Mutating a minibinder against a GTP pyrophosphokinase

The target is a GTP pyrophosphokinase from Lactobacillaceae.

Target sequence: MICNYQADVYTVAENLLAQSDITLIRQKDSIKTPKASGYRSLHLVVSVPVFQAKGVKNTPVEIQLRTVGMDTWASLEHKLRYKTDVDADTVAHYAAQLHQYADEMDHMELGMQAIFHALSDQK

Starting binder sequence: GLVIDLIARYDPNDPDNSLDVALAAVDFVFARVVEAVDELIRQASHDGNLSYREEQLRIIERRRREARMRAVVEFLRNN

A model of the two together, with the target as the first chain:
Amino acid sequence: MICNYQADVYTVAENLLAQSDITLIRQKDSIKTPKASGYRSLHLVVSVPVFQAKGVKNTPVEIQLRTVGMDTWASLEHKLRYKTDVDADTVAHYAAQLHQYADEMDHMELGMQAIFHALSDQK
Amino acid sequence: GLVIDLIARYDPNDPDNSLDVALAAVDFVFARVVEAVDELIRQASHDGNLSYREEQLRIIERRRREARMRAVVEFLRNN
Repeated sequence: MICNYQADVYTVAENLLAQSDITLIRQKDSIKTPKASGYRSLHLVVSVPVFQAKGVKNTPVEIQLRTVGMDTWASLEHKLRYKTDVDADTVAHYAAQLHQYADEMDHMELGMQAIFHALSDQK
Repeated sequence: GLVIDLIARYDPNDPDNSLDVALAAVDFVFARVVEAVDELIRQASHDGNLSYREEQLRIIERRRREARMRAVVEFLRNN
């Protein structure tokens, strides 16, 4: 059974890179090794063919793959970081707490993934 | 669920770089992402595959429109 969580991110990435017209330029796995802030995502920079009248242009594109939990945290953290009436030192004061919330989200999603696998193994 | 986000790169110093190229690259990648998700669903042989597929396609289409809009905004900012 397919997991709807972190494992699906890696499976989609593998399936994407298996396609013959997609060339991997660079990969950064911030799921396995989260950024200092707690940000988790899988980043792929790929080259894809763009067909124009004068020929093919190999064009770089960055793809970011996340779970719902990773995306929710990143979106909310971004909104907090860029409030116009809060200076950067105040946001940095709460950085450890925001990081802990990212870790809690990851733990919850991995736990739900494990339950999903356990239920899917029953016949 | 799975969330997929895409950033098209616009380089204003590339003489061949244009909004049309950026939008085409976004659309190309998202088409390949749909294929990658379809392969995931096929590998699973999952009973709820249609519901899961419909949800993922909604998310993917929203992200495609957002990526295209980001490319437009970046183009206008540089021109």

All structures here are computed, and every binding outcome is a prediction drawn from them rather than a measurement.

Round 1 tries Ala44Gln, and there is reason to expect binding that is neither stronger nor weaker. On the binder's first helix, Ala44 rests against target Ile2, whereas glutamine hydrogen bonds to target Asp8. Trading a nonpolar contact for a polar one appears to break even, and the starting design remains the current lead.

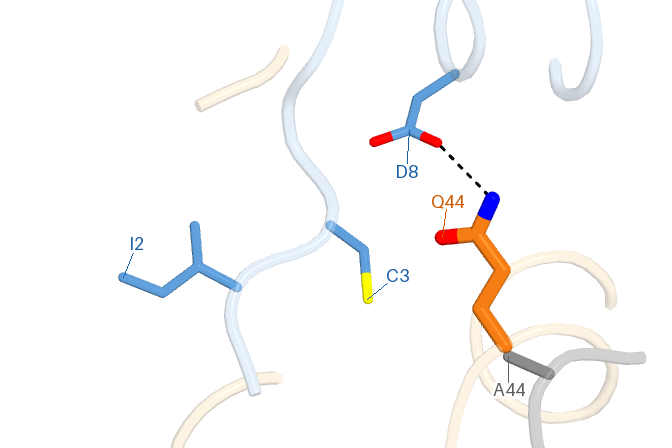
Ala44Gln with target Ile2, Cys3 and Asp8; in the close-ups, the old side chain is gray, the new one orange and the target's residues blue. Throughout, dashed lines are the polar contacts of just the one model drawn; the text follows the consensus of the predictions, so the two can differ.

In round 2, introducing Ala24Ser into the current lead produces no net change in predicted binding. Both small side chains touch target Val50 from the first helix, and the added hydroxyl finds no hydrogen bond partner on the target. Ala24 stays.

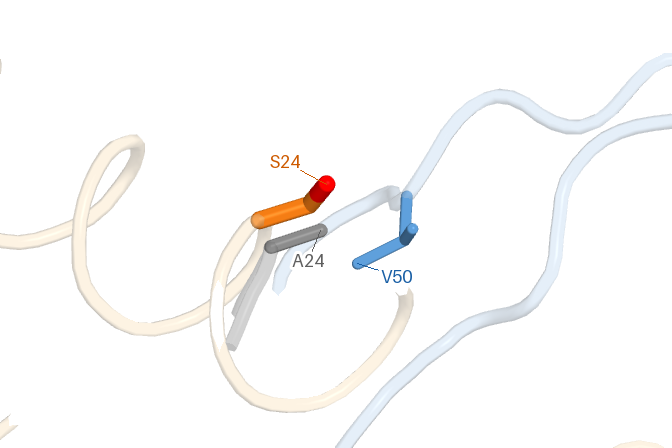
Ala24Ser beside target Val50.

Round 3 is Ile7Leu/Arg32Asp/Leu40Ile/His46Thr, and predicted binding deteriorates sharply. The complex cannot be modelled reliably, so only the old contacts offer clues. Binder Ile7 pairs its backbone with target Glu62, Leu40 lies against target Asp8 and Thr11, and His46 has no regular partner. Arg32, on the first helix, hydrogen bonds to target Gln19 and forms a salt bridge with Asp21. An aspartate there could repel Asp21, but the mutations cannot be judged separately. All are dropped.

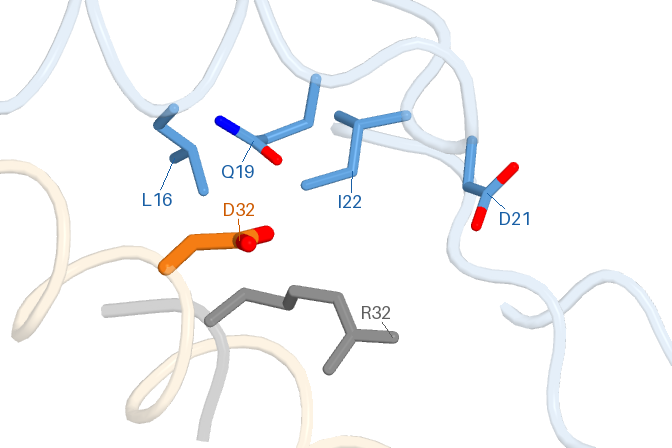
The Arg32Asp site with target Leu16, Gln19, Asp21 and Ile22.

Round 4 combines Gly1Leu/Ala25Tyr/Phe28Glu/Arg32Lys, which is expected to weaken binding. Binder Leu1 adds contact with target Asn4, and Tyr25 adds a hydrogen bond to target Thr59. However, Phe28 had covered target Asp21, Val48 and Pro49, and glutamate keeps only the Val48 contact while placing a negative charge near Asp21. Lys32 preserves the salt bridge but loses arginine's side-chain hydrogen bond to target Gln19. These costs may outweigh the additions, and the set is discarded.

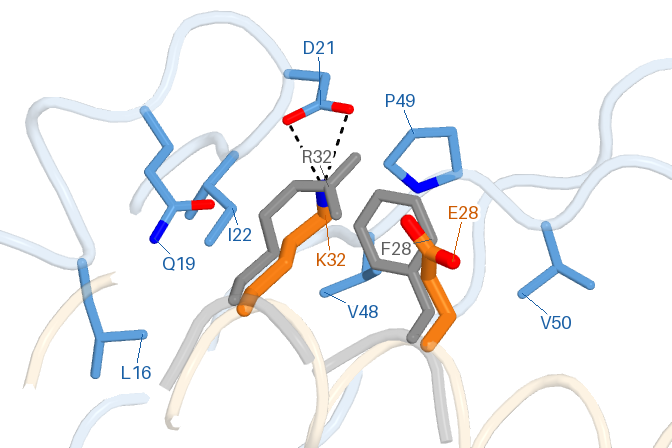
Arg32Lys and Phe28Glu with target residues including Gln19, Asp21, Val48 and Pro49.

Round 5 introduces Arg63Tyr and produces a predicted gain in binding. Arg63, on the binder's second helix, forms a salt bridge with target Asp71, while tyrosine makes no lasting contact with the target. Elsewhere, binder Asp5 picks up contact with target Gln64 and Phe28 with target Ile22, and Val33 loses target Leu16. The contacts do not readily explain the gain, but this variant becomes the current lead.

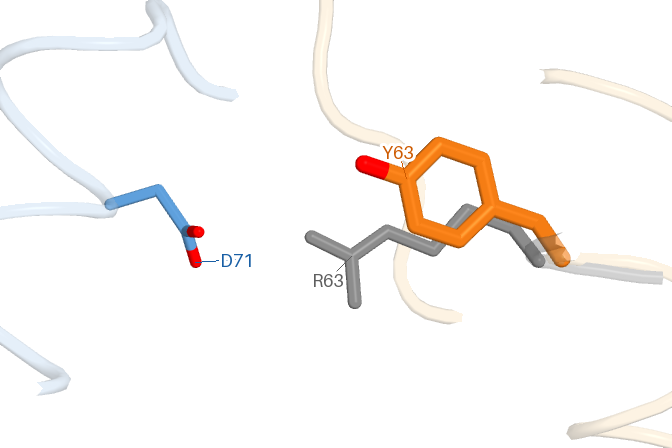
Arg63Tyr near target Asp71.

For Arg9Val in round 6, predicted binding persists about unchanged. In the current lead, Arg9, in the loop after the binder's strand, only grazes target Glu62. Valine settles against target Pro60 and Val61, a reasonable nonpolar match, but the contacts just gained by binder Asp5 and Phe28 disappear. The mutation is not kept.

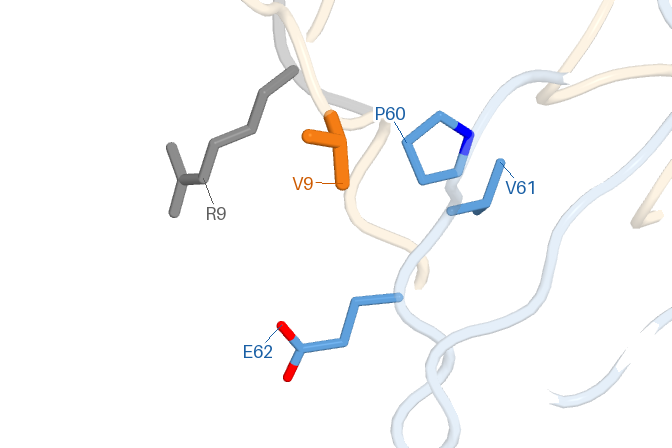
Arg9Val with target Pro60, Val61 and Glu62.

Round 7 tests Ala36Ser, and there is reason to expect weaker binding. Ala36 sits on the first helix against target Asn15 and Leu16. Serine keeps those contacts and adds hydrogen bonds to target Gln19 and the Leu16 backbone. Perhaps those bonds do not repay the cost of stripping water from a polar group in this snug spot, and serine also favors helices less than alanine does. Ala36 is retained.

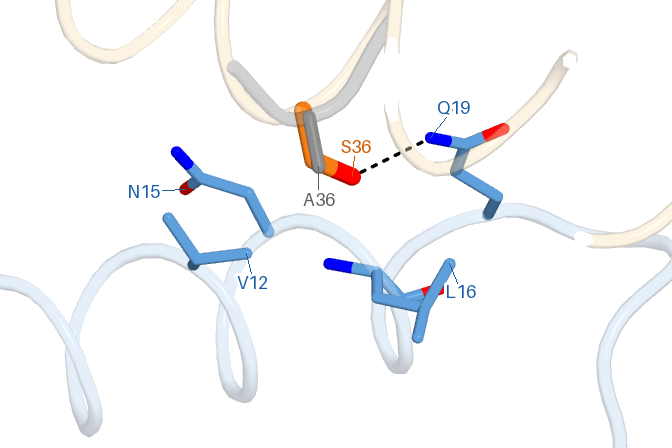
Ala36Ser with target Val12, Asn15, Leu16 and Gln19.

Introduced in round 8, Leu6Phe/Val21Asp/Gly48Leu produces a large loss in predicted binding. On the binder's strand, Leu6 fits against target Val61 and Ile63, but phenylalanine only skims Glu62 and Ile63. On the first helix, Val21 contacts target Val50, Lys57 and Thr59. Aspartate there gains a salt bridge to Lys57 and a hydrogen bond to Gln52, but loses Thr59. Binder position 48 stays clear of the target. Poorer nonpolar packing at 6 or 21 could be responsible, and nothing is carried forward.

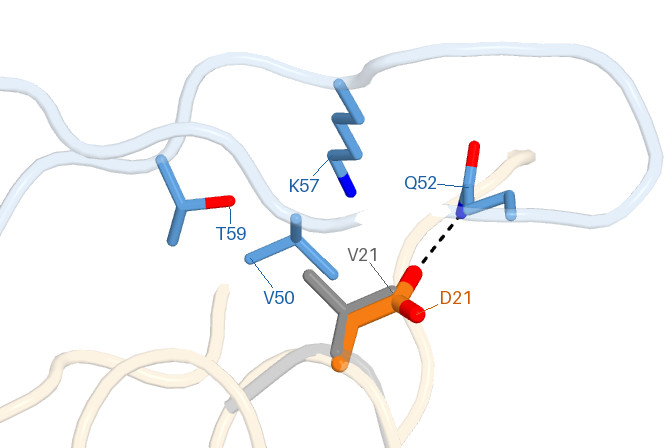
Val21Asp with target Val50, Gln52, Lys57 and Thr59.

Round 9 brings Arg9Val/Glu55Arg/Ile60Leu/Tyr63Arg, and relative to the current lead, predicted binding improves. Binder Val9 again meets target Pro60 and Val61. On the second helix, Arg55 brushes target Ile2, Leu60 makes no regular contact, and the restored Arg63 bridges to target Asp71 despite lying near the positive Arg66. Binder Leu2 also gains contacts with target Asn4 and Asp8. Arg9Val alone was neutral and removing Arg63 was previously favorable, so no single mutation can take the credit. All four enter the current lead.

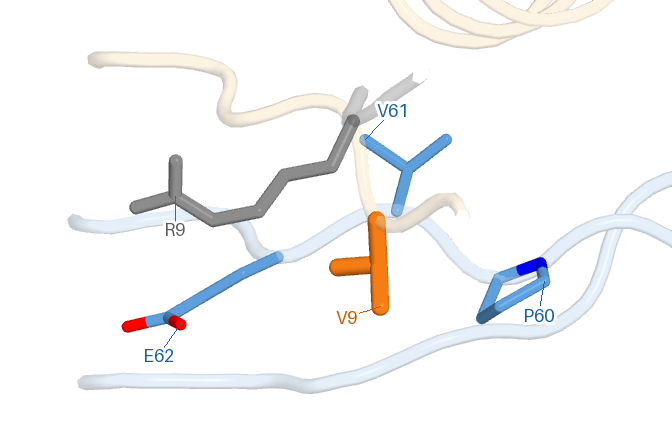
Arg9Val beside target Pro60, Val61 and Glu62.

With Phe28Tyr/Glu35Lys/Ala36Glu in round 10, binding is expected to be weaker. Along the first helix, Tyr28 keeps the ring's contacts and adds a hydrogen bond to target Asp21, while position 35 only grazes target Gln19 with either charge. Glu36 hydrogen bonds to Gln19 but loses alanine's backbone hydrogen bond to target Asn15. This fits the suggestion from round 7 that position 36 dislikes polar side chains, though it is not isolated here. The set is dropped.

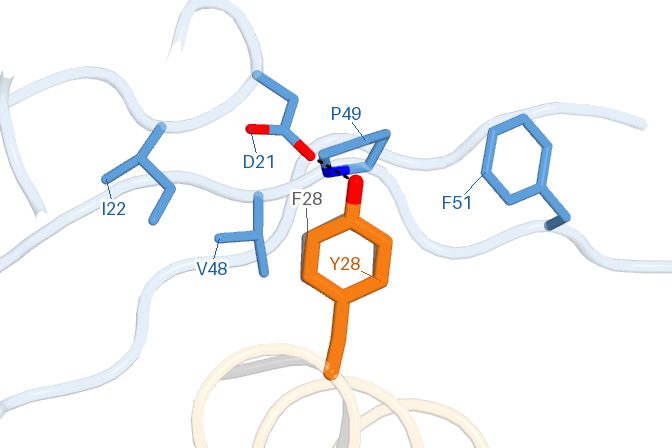
Phe28Tyr with target residues including Asp21, Val48 and Pro49.

Round 11 introduces Val21Glu alone, producing a large predicted loss in binding. Binder Val21 nestles among target Val50, Gln52, Lys57 and Thr59. Glutamate forms a salt bridge with Lys57 but gives up the rest. Taken with Val21Asp, this suggests that the pocket needs a compact nonpolar group more than it needs a partner for the lysine's charge. Val21 stays.

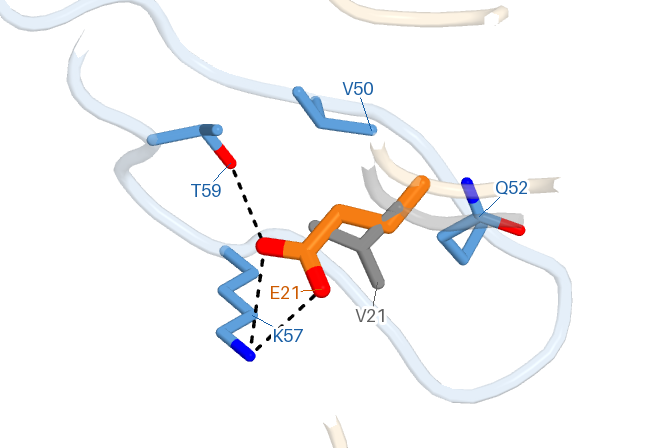
Val21Glu with target Val50, Gln52, Lys57 and Thr59.

Round 12 is Val3Leu/Asp5Glu/Arg32Val, and predicted binding deteriorates severely. Both strand positions keep their backbone pairing, and Glu5 retains the salt bridge to target Arg66, but Leu3 loses contact with target Val68. Binder Val32 touches target Leu16, Gln19 and Ile22, yet cannot replace arginine's salt bridge to Asp21. That is a plausible contributor, although Lys32 kept the bridge in round 4 and that design also fell back. None of these mutations is kept.

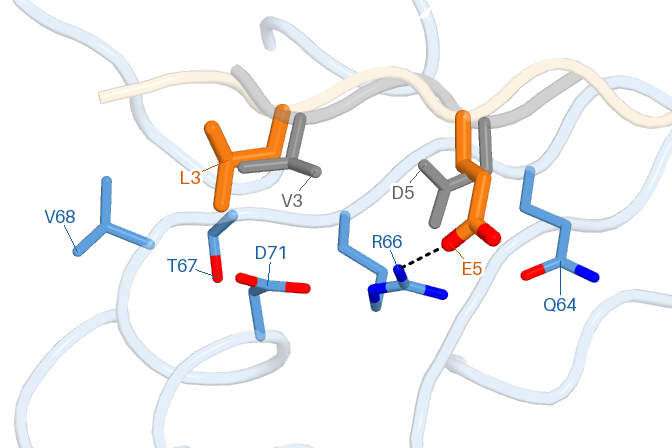
Val3Leu and Asp5Glu with target residues including Gln64, Arg66, Val68 and Asp71.

In round 13, there is reason to expect that Val37Leu weakens binding. Val37, on the first helix, touches target Val12, while leucine makes no sustained contact with the target despite being larger. Shape seems to matter here, with valine's short branched side chain fitting better, so it stays.

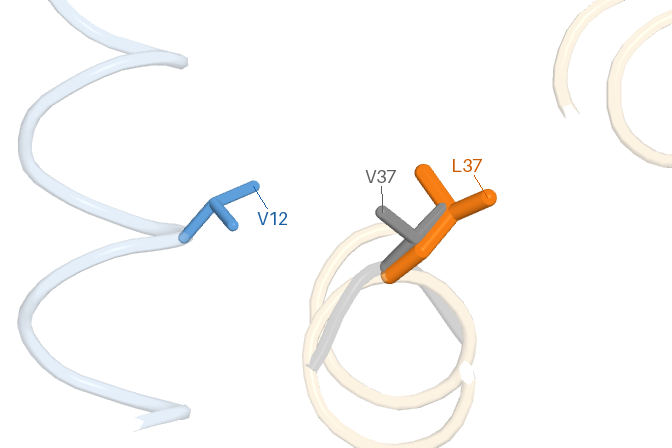
Val37Leu near target Val12.

Introduced in round 14, Asn17Asp/Ala22Leu/Arg58Lys produces a gain in predicted binding. Binder Asn17, in the loop before the first helix, has no regular target partner. Aspartate forms a salt bridge with target Lys57, joining binder Asp14 in doing so while Val21 remains in its pocket. Helix positions 22 and 58 stay off the interface, and binder Val9 gains a backbone hydrogen bond with target Pro60. The new salt bridge is an appealing explanation but is not tested alone. All three mutations join the current lead.

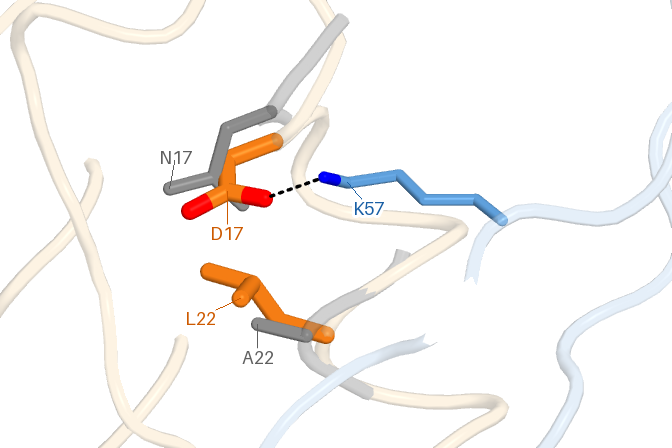
Asn17Asp and Ala22Leu with target Lys57.

For Val9Gln/Phe28Ala/Arg55Glu in round 15, predicted binding holds about steady. Binder Gln9 keeps valine's contacts with target Pro60 and Val61, including the backbone hydrogen bond, and position 55 has no consistent target contact with either charge. Ala28 retains target Val48 but loses Asp21 and Pro49. The ring therefore seems less essential than its contacts imply, unless the other mutations compensate. The current lead stands.

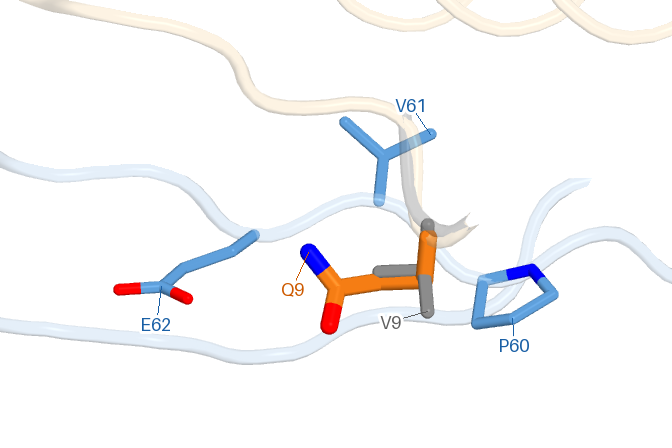
Val9Gln with target Pro60, Val61 and Glu62.

Round 16 tries Leu2Gln/Asp5Gly/Arg63Met, which is expected to make binding much weaker. On the binder's strand, Leu2 contacts target Asn4, Asp8, Val9 and Val12, and glutamine keeps only Val9. Gly5 still pairs with the backbone of target Gln64, but loses the salt bridge to Arg66 and may loosen the strand. Binder Met63 gives up the bridge to target Asp71. Since Tyr63 did without that bridge too, the strand mutations are the likelier causes. The set is discarded.

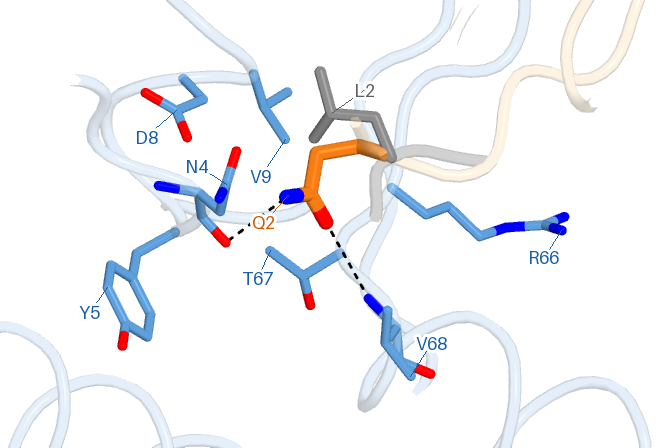
Leu2Gln with target residues including Asn4, Asp8 and Val9.

The best design overall comes from round 14. It carries Arg9Val/Asn17Asp/Ala22Leu/Glu55Arg/Arg58Lys/Ile60Leu, with position 63 back at its original arginine. Its interface is modelled with confidence, and it is predicted to bind far better than the starting design.

Final binder sequence: GLVIDLIAVYDPNDPDDSLDVLLAAVDFVFARVVEAVDELIRQASHDGNLSYRERQLKILERRRREARMRAVVEFLRNN

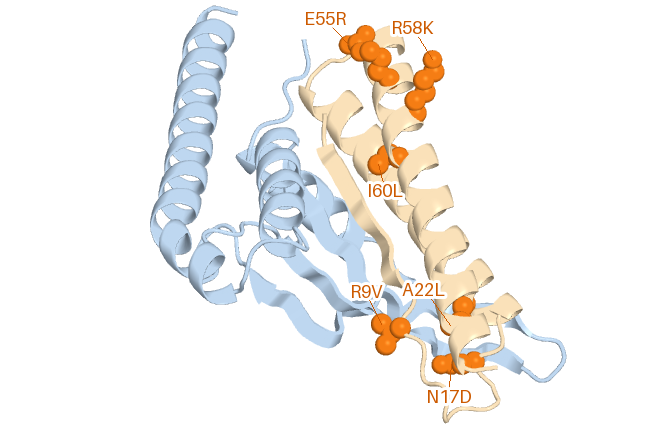
The whole final complex, with the target in pale blue, the binder in pale orange and side chains that differ from the start as orange spheres.

For this target, the predictions favor a binder strand that pairs its backbone with target Glu62, Gln64 and Arg66, extended by bonds to Pro60 and Val68. The best design has aliphatic side chains at binder positions 2, 3, 4, 6 and 7, and Asp5 facing target Arg66, though these were varied only in combinations or not at all. Along the first helix, the clearest preferences are for small nonpolar residues: Val21 in the pocket by target Val50, Ala36 against Asn15 and Leu16, and Val37 against Val12. Binder Val29, never varied, covers target Val48, Val61 and Ile63.

More tentatively, the predictions favor binder Arg32 opposite target Gln19 and Asp21, and loop aspartates at 14, 16 and 17 facing target Lys54 and Lys57. Binder positions 9, 24 and 44 tolerate the substitutions tried, position 28 may accept alanine, and the Arg63 salt bridge appears optional. They disfavor an acid at binder position 21, a polar side chain at 36, leucine at 37 and probably a negative charge near target Asp21. At the snug nonpolar sites, an extra hydrogen bond or salt bridge is not predicted to make up for losing the original side chain.